The binder covers a mostly helical patch of the nitrogen regulatory protein P-II from Novosphingobium, where small and hydrophobic side chains lie among charged and polar ones. The binder is a nanobody, and it reaches this surface with its three loops, CDR1, CDR2 and CDR3.

Target: MGEGMTTTDAMIEIRAVIRPARLDPLRAALRQIPEFPGMSVIKIDGCSALWVEQSEPGGIKRDLLDYTPKAMVTIVAPESAVEVLIATIHRIAHTGRMGDGLIWTCRVENFIRITTPA

Starting nanobody: EVQLVESGGGLVQPGGSLRLSCAASGYPISVLRSGWYRQAPGKGREFVAAITILGRTYYADSVKGRFTISRDNSKNTVYLQMNSLRAEDTAVYYCAAKFLGYPNSEYWGQGTQVTVSS

Predicted starting complex, target first:
């Protein structure tokens, strides 16, 4: 069995692409979670692959510039906090309509805080 | 509204196998912590297995090595593969799903009977 598999301090990067209008409700909900370590937001333009035909004529009649503004949220948190954070992001971002977004995680190999506690 | 429907229970001889299914509707199980619990006659409900949003699995000591929990997000279904069944595995098996965000929620199926008998 792996030698480091018992650590509880593994850090996970959570990324979510959501509608910009959901940012304020998300921030409010996340601030109620004690394990929430803060988040970063980047404005992006998104284009869904499900609605992008292979540019073939006669397919879905869509504008070729079918980009919409989205927000990318990034949270780096201990693995123990990831489930509550992901569940909260999903609840707040979910409308049931196409374009609600997506969430993914990556394991953080190295994590360093720039300001060291005294 | 989340609904959970178990299936796959039945009568099996000692040493046999069964696969339980828990079909979820109303919410994606990909963002729920899911699991199985069981209750033998005259006993309290006990934990059997769980699968986290990230896919990490946990098992009660009494079933480790014999039972495997898994999830198919495309079918919105959680499974419990039960091998090397013993008489003491006889119980009603309940699927459970938990939304761990804020506010949290807990959902339960109606249960499916598993009977291990000669």
């Amino acid at each position: 069995m792996g030698e480091g598999m018992t650590t509880t301090d593994a850090m996970i990067e959570i990324r979510a692409v959501i509608r910009p209008a959901r940012l304020d409700p998300l921030r409010a909900a996340l601030r109620q979670i004690p394990e929430f370590p803060g988040m970063s937001v980047i404005k992006i333009d998104g284009c869904s692959a499900l609605w992008v035909e292979q540019s073939e004529p006669g397919g879905i009649k869509r504008d070729l510039l079918d980009y919409t503004p989205k927000a990318m949220v990034t949270i780096v948190a201990p693995e123990s906090a990831v489930e509550v954070l992901i569940a909260t992001i999903h609840r707040i971002a979910h409308t049931g309509r196409m374009g609600d977004g997506l969430i993914w995680t990556c394991r953080v190999e190295n994590f360093i805080r720039i300001t060291t506690p005294a | 509204e989340v609904q959970l429907v178990e299936s796959g229970g039945g009568l099996v001889q000692p040493g046999g196998s069964l696969r339980l299914s828990c079909a979820a509707s109303g919410y994606p199980i990909s963002v729920l912590r899911s699991g199985w619990y069981r209750q033998a006659p005259g006993k309290g409900r006990e934990f059997v297995a769980a699968i986290t949003i990230l896919g990490r699995t946990y098992y009660a000591d009494s079933v480790k090595g014999r039972f495997t929990i898994s999830r198919d997000n495309s079918k919105n279904t959680v499974y419990l593969q039960m091998n090397s069944l013993r008489a003491e595995d006889t119980a009603v098996y309940y699927c459970a799903a938990k939304f761990l965000g804020y506010p949290n929620s807990e959902y339960w199926g109606q249960g499916t009977q598993v009977t291990v008998s000669s």

Residues are numbered sequentially along each chain, not by an antibody scheme. All structures and outcomes here are computed, and none has been checked by experiment. Each mutant is compared with the reference, the best design so far, which is initially the starting nanobody.

The first mutant has asparagine in place of Leu54 and glutamate in place of Arg56, both in CDR2, and it ranks lower. In the reference, Leu54 touches the target's Val82, while Arg56 forms a salt bridge with its Glu79, though near its Arg107. The mutant cannot be placed with confidence, perhaps because it gives up a hydrophobic contact and turns an acid toward an acid.

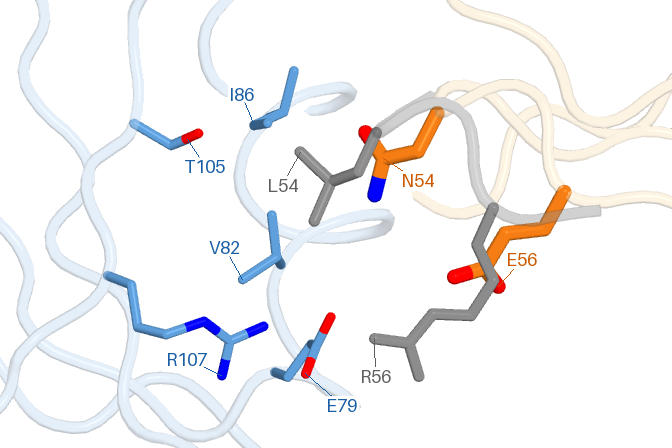
Asparagine at 54 and glutamate at 56 near target Glu79, Val82 and Arg107, with old side chains gray, new ones orange and target residues blue. Throughout, dashed lines are the polar contacts of just the one model drawn; the description keeps to bonds found in a majority of the models.

Leucine in place of Ile53 in CDR2, with isoleucine in place of Leu100 in CDR3, is predicted to improve binding. Position 53 shifts from the target's Glu83 to Ile86 and Ala87, and position 100 keeps Glu83 while adding Val84. The binder's Thr52 and the backbone of Leu54 gain hydrogen bonds to Glu83. Both swaps only move a branch point, so a better fit to the helix is a likely explanation. This mutant becomes the reference.

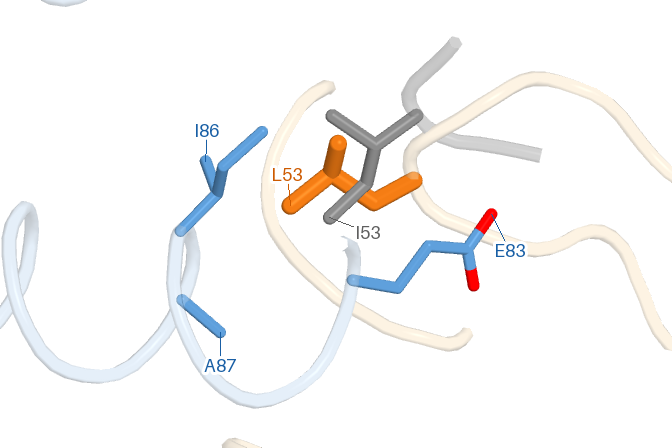
Leucine in place of Ile53, beside target Glu83, Ile86 and Ala87.

Next come arginine in place of Tyr27 and aspartate in place of Pro28 in CDR1, with glycine for Leu53 and threonine for Leu54. The design ranks far lower and has no reliable pose. The CDR1 rings had rested against the target's His90 and His94, and the leucines against Glu83, Ile86 and Ala87, so two contact patches change at once.

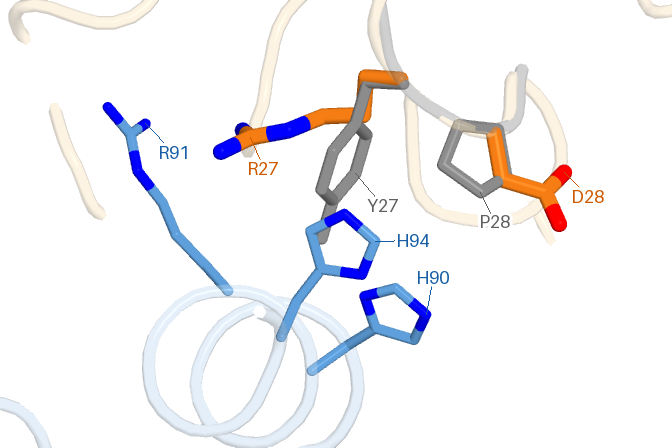
Arginine at 27 and aspartate at 28, overlaid on the reference pose near target His90, Arg91 and His94.

Asparagine in place of Leu54 and glycine in place of Ile100 are predicted to impair binding severely. Both original residues touch the target's Glu83, and Ile100 also covers Val84. Glycine has no side chain to fill that space and may loosen the loop, which could explain why no dependable complex emerges.

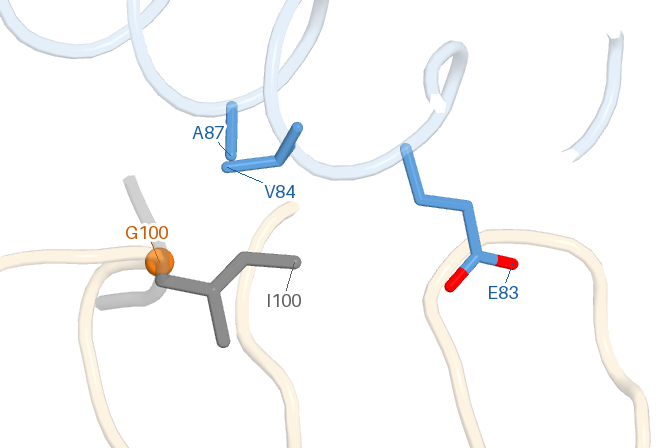
Glycine in place of Ile100, overlaid on the reference pose near target Glu83, Val84 and Ala87.

With leucine in place of Ile100 and tryptophan in place of Pro103, both in CDR3, the mutant ranks lower. Leucine keeps the same partners. Tryptophan reaches the target's Ala29, Arg91 and Ile92, but the backbone hydrogen bond from position 103 to Arg91 disappears, as does the one from the binder's Tyr102 to Thr88. The added bulk may displace the loop.

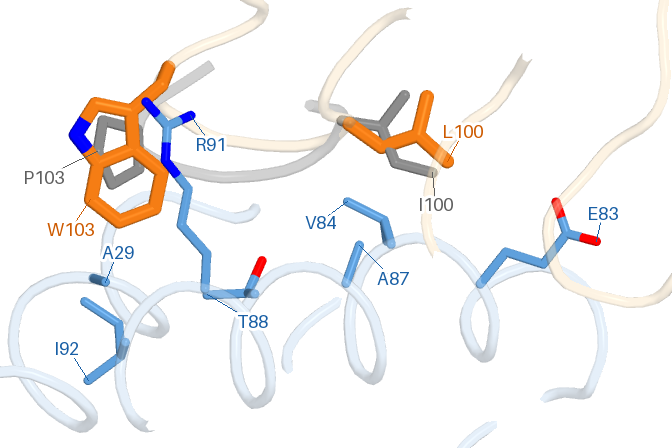
Leucine at 100 and tryptophan at 103, with target Ala29, Val84, Arg91 and Ile92.

Glutamate in place of Tyr27, together with threonine in place of Ser105 in CDR3, ranks far lower. Tyr27 offers the target's His90 both a ring and a hydrogen bond, and Ser105 hydrogen-bonds to its Arg91. The mutant's placement is uncertain; since threonine retains a hydroxyl, the lost ring is the likelier cause.

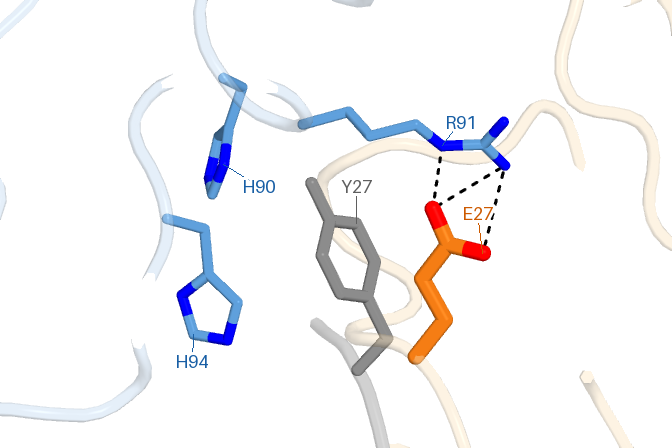
Glutamate in place of Tyr27, near target His90, Arg91 and His94.

Combining lysine in place of Tyr27, isoleucine for Leu54, tyrosine for Phe99 and isoleucine for Asn104 is predicted to impair binding greatly. In CDR3, Phe99 had leaned on the target's Arg91, which Asn104 only grazed. No trustworthy pose remains to separate the swaps, but a charge again replaces the ring beside the target's histidines.

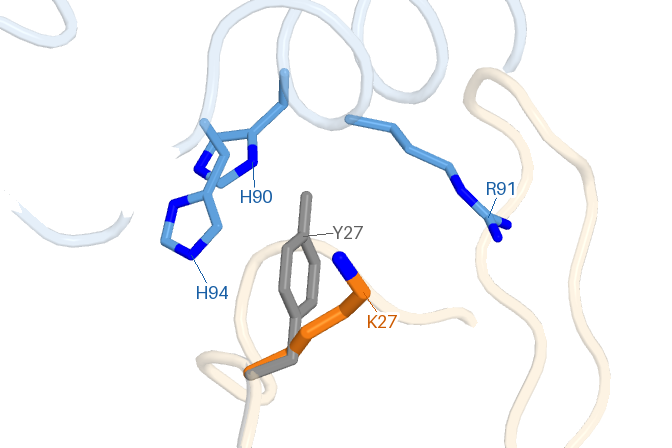
Lysine in place of Tyr27, overlaid on the reference pose near target His90, Arg91 and His94.

Methionine in place of Val31 in CDR1 and leucine in place of Tyr102 in CDR3 yield a design that ranks higher. Methionine keeps the contact with the target's His90. Position 102 leaves Ala29, Gln32, Ile33 and Thr88 for Arg91. The binder's Leu53 gains a backbone hydrogen bond to Glu83, while Pro103 and Ser105 lose theirs to Arg91. This mixed exchange does not clearly explain the gain. Both swaps pass into the new reference.

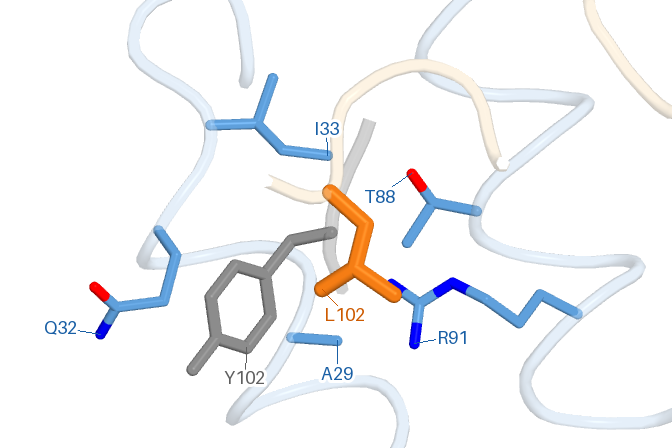
Leucine in place of Tyr102, with target Ala29, Gln32, Ile33, Thr88 and Arg91.

Tyrosine in place of Leu102, with arginine in place of Pro103, ranks lower. The restored tyrosine touches only the target's Arg91, the arginine finds no lasting partner, and the binder's Ile100 slips off Glu83 and Ala87. Removing the rigid proline may unsettle CDR3.

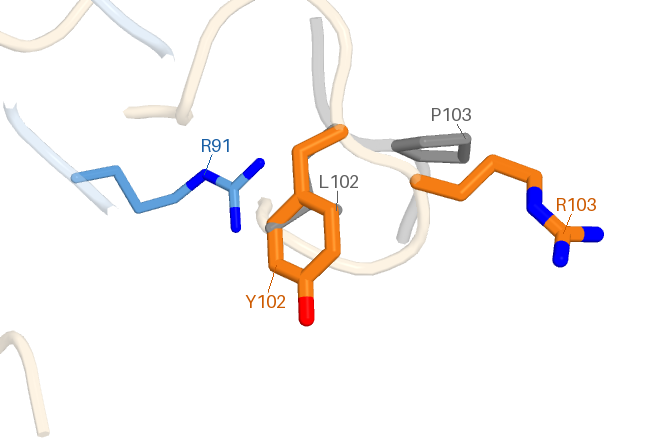
Tyrosine at 102 and arginine at 103, near target Arg91.

Leucines in place of both Lys98 and Phe99 in CDR3 are predicted to impair binding sharply, and the pose becomes unreliable. Lys98 has no persistent target contact, whereas Phe99 lies against the target's Arg91. An aromatic face can attract arginine's positive charge in a way leucine cannot, which may account for the drop.

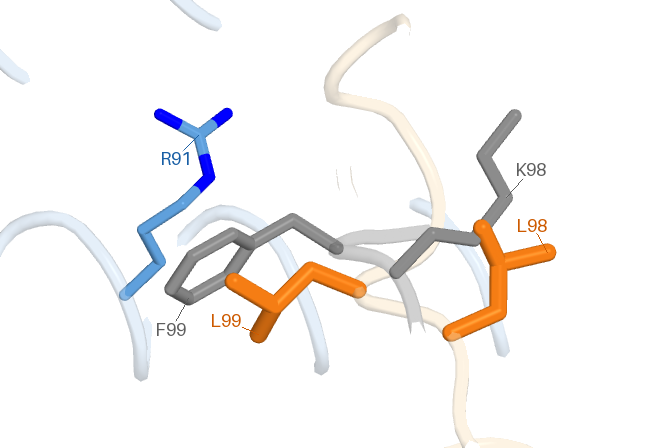
Leucines at 98 and 99, near target Arg91.

A mutant with valine in place of Pro28 and tryptophan in place of Leu54 ranks far lower. Valine keeps the target's His90 but loses His94. Tryptophan moves onto Val82 and Ile86, giving up the backbone hydrogen bond to Glu83, and the binder's Leu53 loses Ile86. The large ring may be crowding its neighbour.

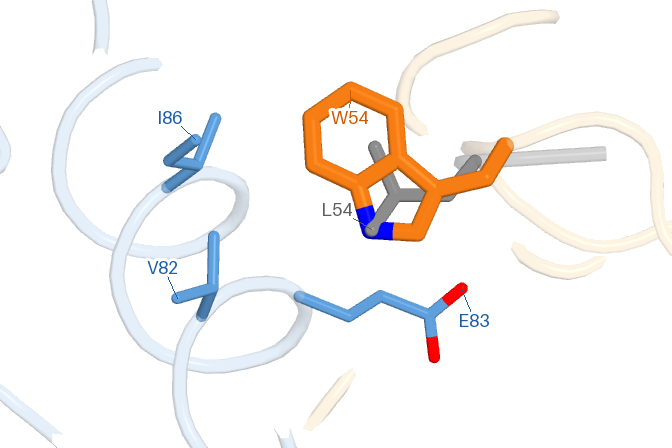
Tryptophan in place of Leu54, with target Val82, Glu83 and Ile86.

Serine in place of Met31 and lysine in place of Leu53 are predicted to impair binding badly, leaving no credible pose. Serine offers the target's His90 little surface. Lysine might seem suited to Glu83, but Leu53 also covers Ile86 and Ala87, where a charge would probably be poorly accommodated.

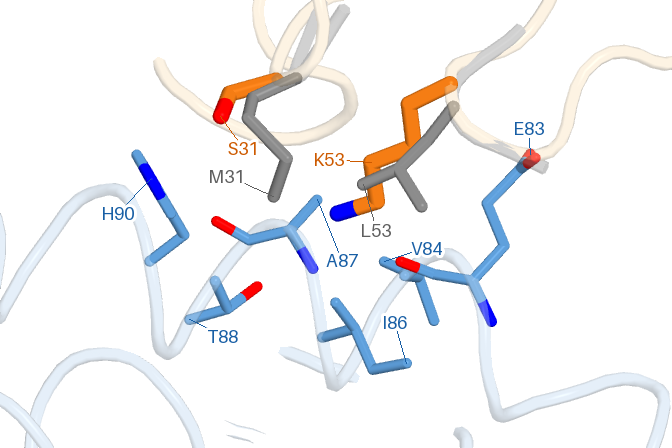
Lysine at 53 and serine at 31, overlaid on the reference pose near target Glu83, Ile86, Ala87 and His90.

With tyrosine in place of Thr52 in CDR2, plus glutamate for Phe99, tyrosine for Leu102 and arginine for Pro103, the design ranks higher. Glu99 forms a salt bridge with the target's Arg91. Tyr52 lies against Glu83 instead of hydrogen-bonding to it, and the binder's Arg33 gains a salt bridge there, as Leu54 lets go. Tyr102 reaches the target's Ala29, Thr88 and Ile92, and Arg103 touches Arg91 despite their like charges. The swaps at 102 and 103 ranked lower by themselves, so adding Tyr52 and Glu99 makes the difference, perhaps partly because glutamate offsets the clustered positive charge. All four carry forward into the reference.

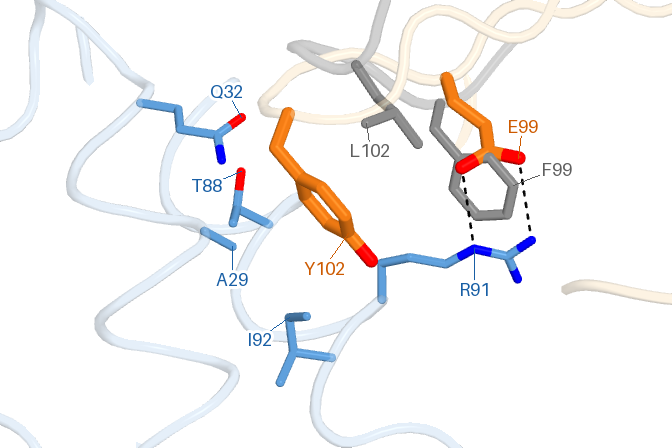
Tyrosine at 102 and glutamate at 99, with target Ala29, Thr88, Arg91 and Ile92.

Phenylalanine in place of Tyr27, tyrosines for Arg33 in CDR1 and Leu54, and lysine for Arg103 together rank far lower. The swaps remove the hydroxyl available to the target's His90 and Arg91 backbone, abolish the salt bridge to Glu83, and add bulk beside Val82. With the pose in doubt, none can be singled out.

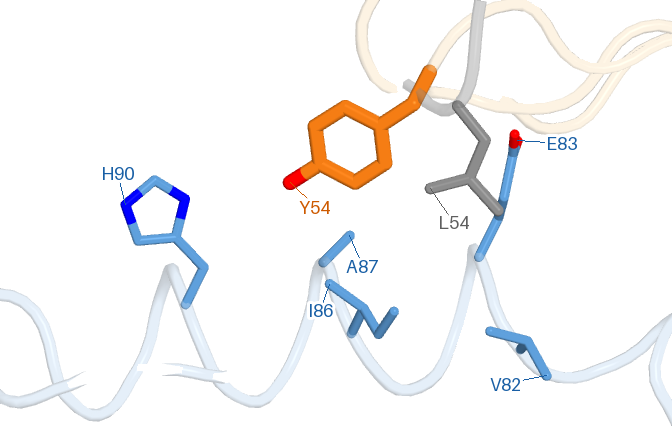
Tyrosine in place of Leu54, near target Val82, Glu83 and Ile86.

Lysine in place of Leu53, arginine for Ile100, serine for Tyr102 and alanine for Arg103 are predicted to impair binding heavily. Charges replace the hydrophobic cover over the target's Val84 and Ala87, and small residues replace those reaching Ile92 and Arg91. Lost nonpolar contact plausibly explains why the complex cannot be modelled convincingly.

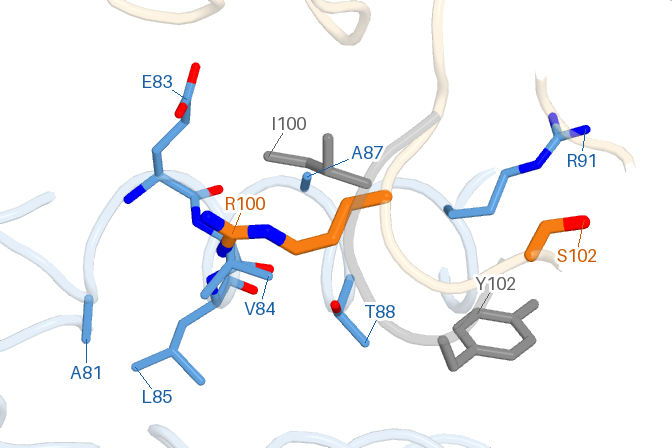
Serine at 102 and arginine at 100, overlaid on the reference pose near target Val84, Ala87, Thr88 and Arg91.

Leucine in place of Lys98 and proline in place of Asn104 leave the ranking essentially unchanged, and the reference stays. Neither CDR3 position holds onto the target before or after, though the binder's Arg103 loses its contact with Arg91. This tolerance suggests that the earlier double-leucine mutant suffered mainly at position 99, although the background differs.

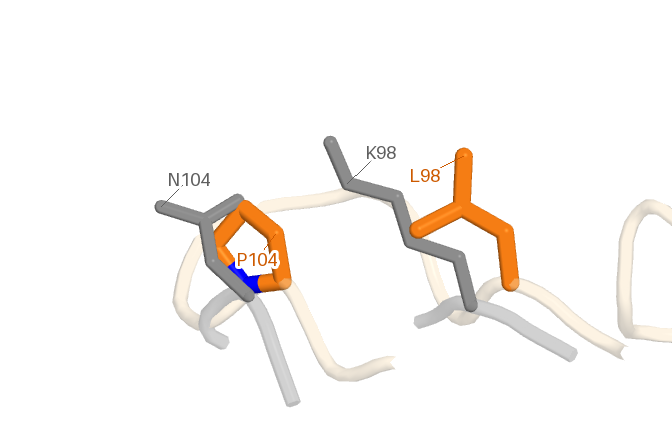
Leucine at 98 and proline at 104, with no target residue close enough to be drawn.

The best design overall is the mutant that introduced Tyr52 and Glu99. It ranks far higher than the start, and its predicted interface is moderately confident.

Final nanobody: EVQLVESGGGLVQPGGSLRLSCAASGYPISMLRSGWYRQAPGKGREFVAAIYLLGRTYYADSVKGRFTISRDNSKNTVYLQMNSLRAEDTAVYYCAAKEIGYRNSEYWGQGTQVTVSS

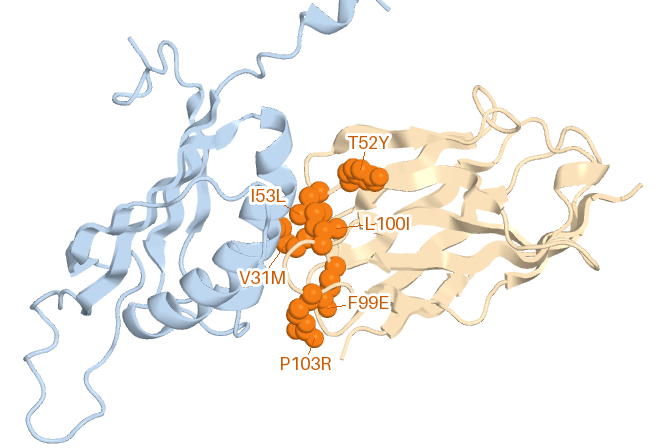
The final complex, with the target pale blue, the binder pale orange and side chains that differ from the start as orange spheres.

The predictions favor a binder that follows the target's helix from Val82 to Ile92, with the caution that every swap was tested in company. Binder Tyr27 and Pro28 supply rings for the target's His90 and His94, and Met31 bridges His90 and Ile86. Binder Leu53, Leu54 and Ile100 supply medium-sized aliphatic side chains for Val82, Val84 and Ala87, while Tyr102 covers Ala29, Thr88 and Ile92. The target's charges are met by opposite ones: Glu83 by binder Arg33, with Tyr52 alongside, and Arg91 by binder Glu99. The predictions disfavor designs with charges at binder positions 27, 53 or 100, large aromatics or small polar residues at 54, glycine at 53 or 100, or leucine at 99.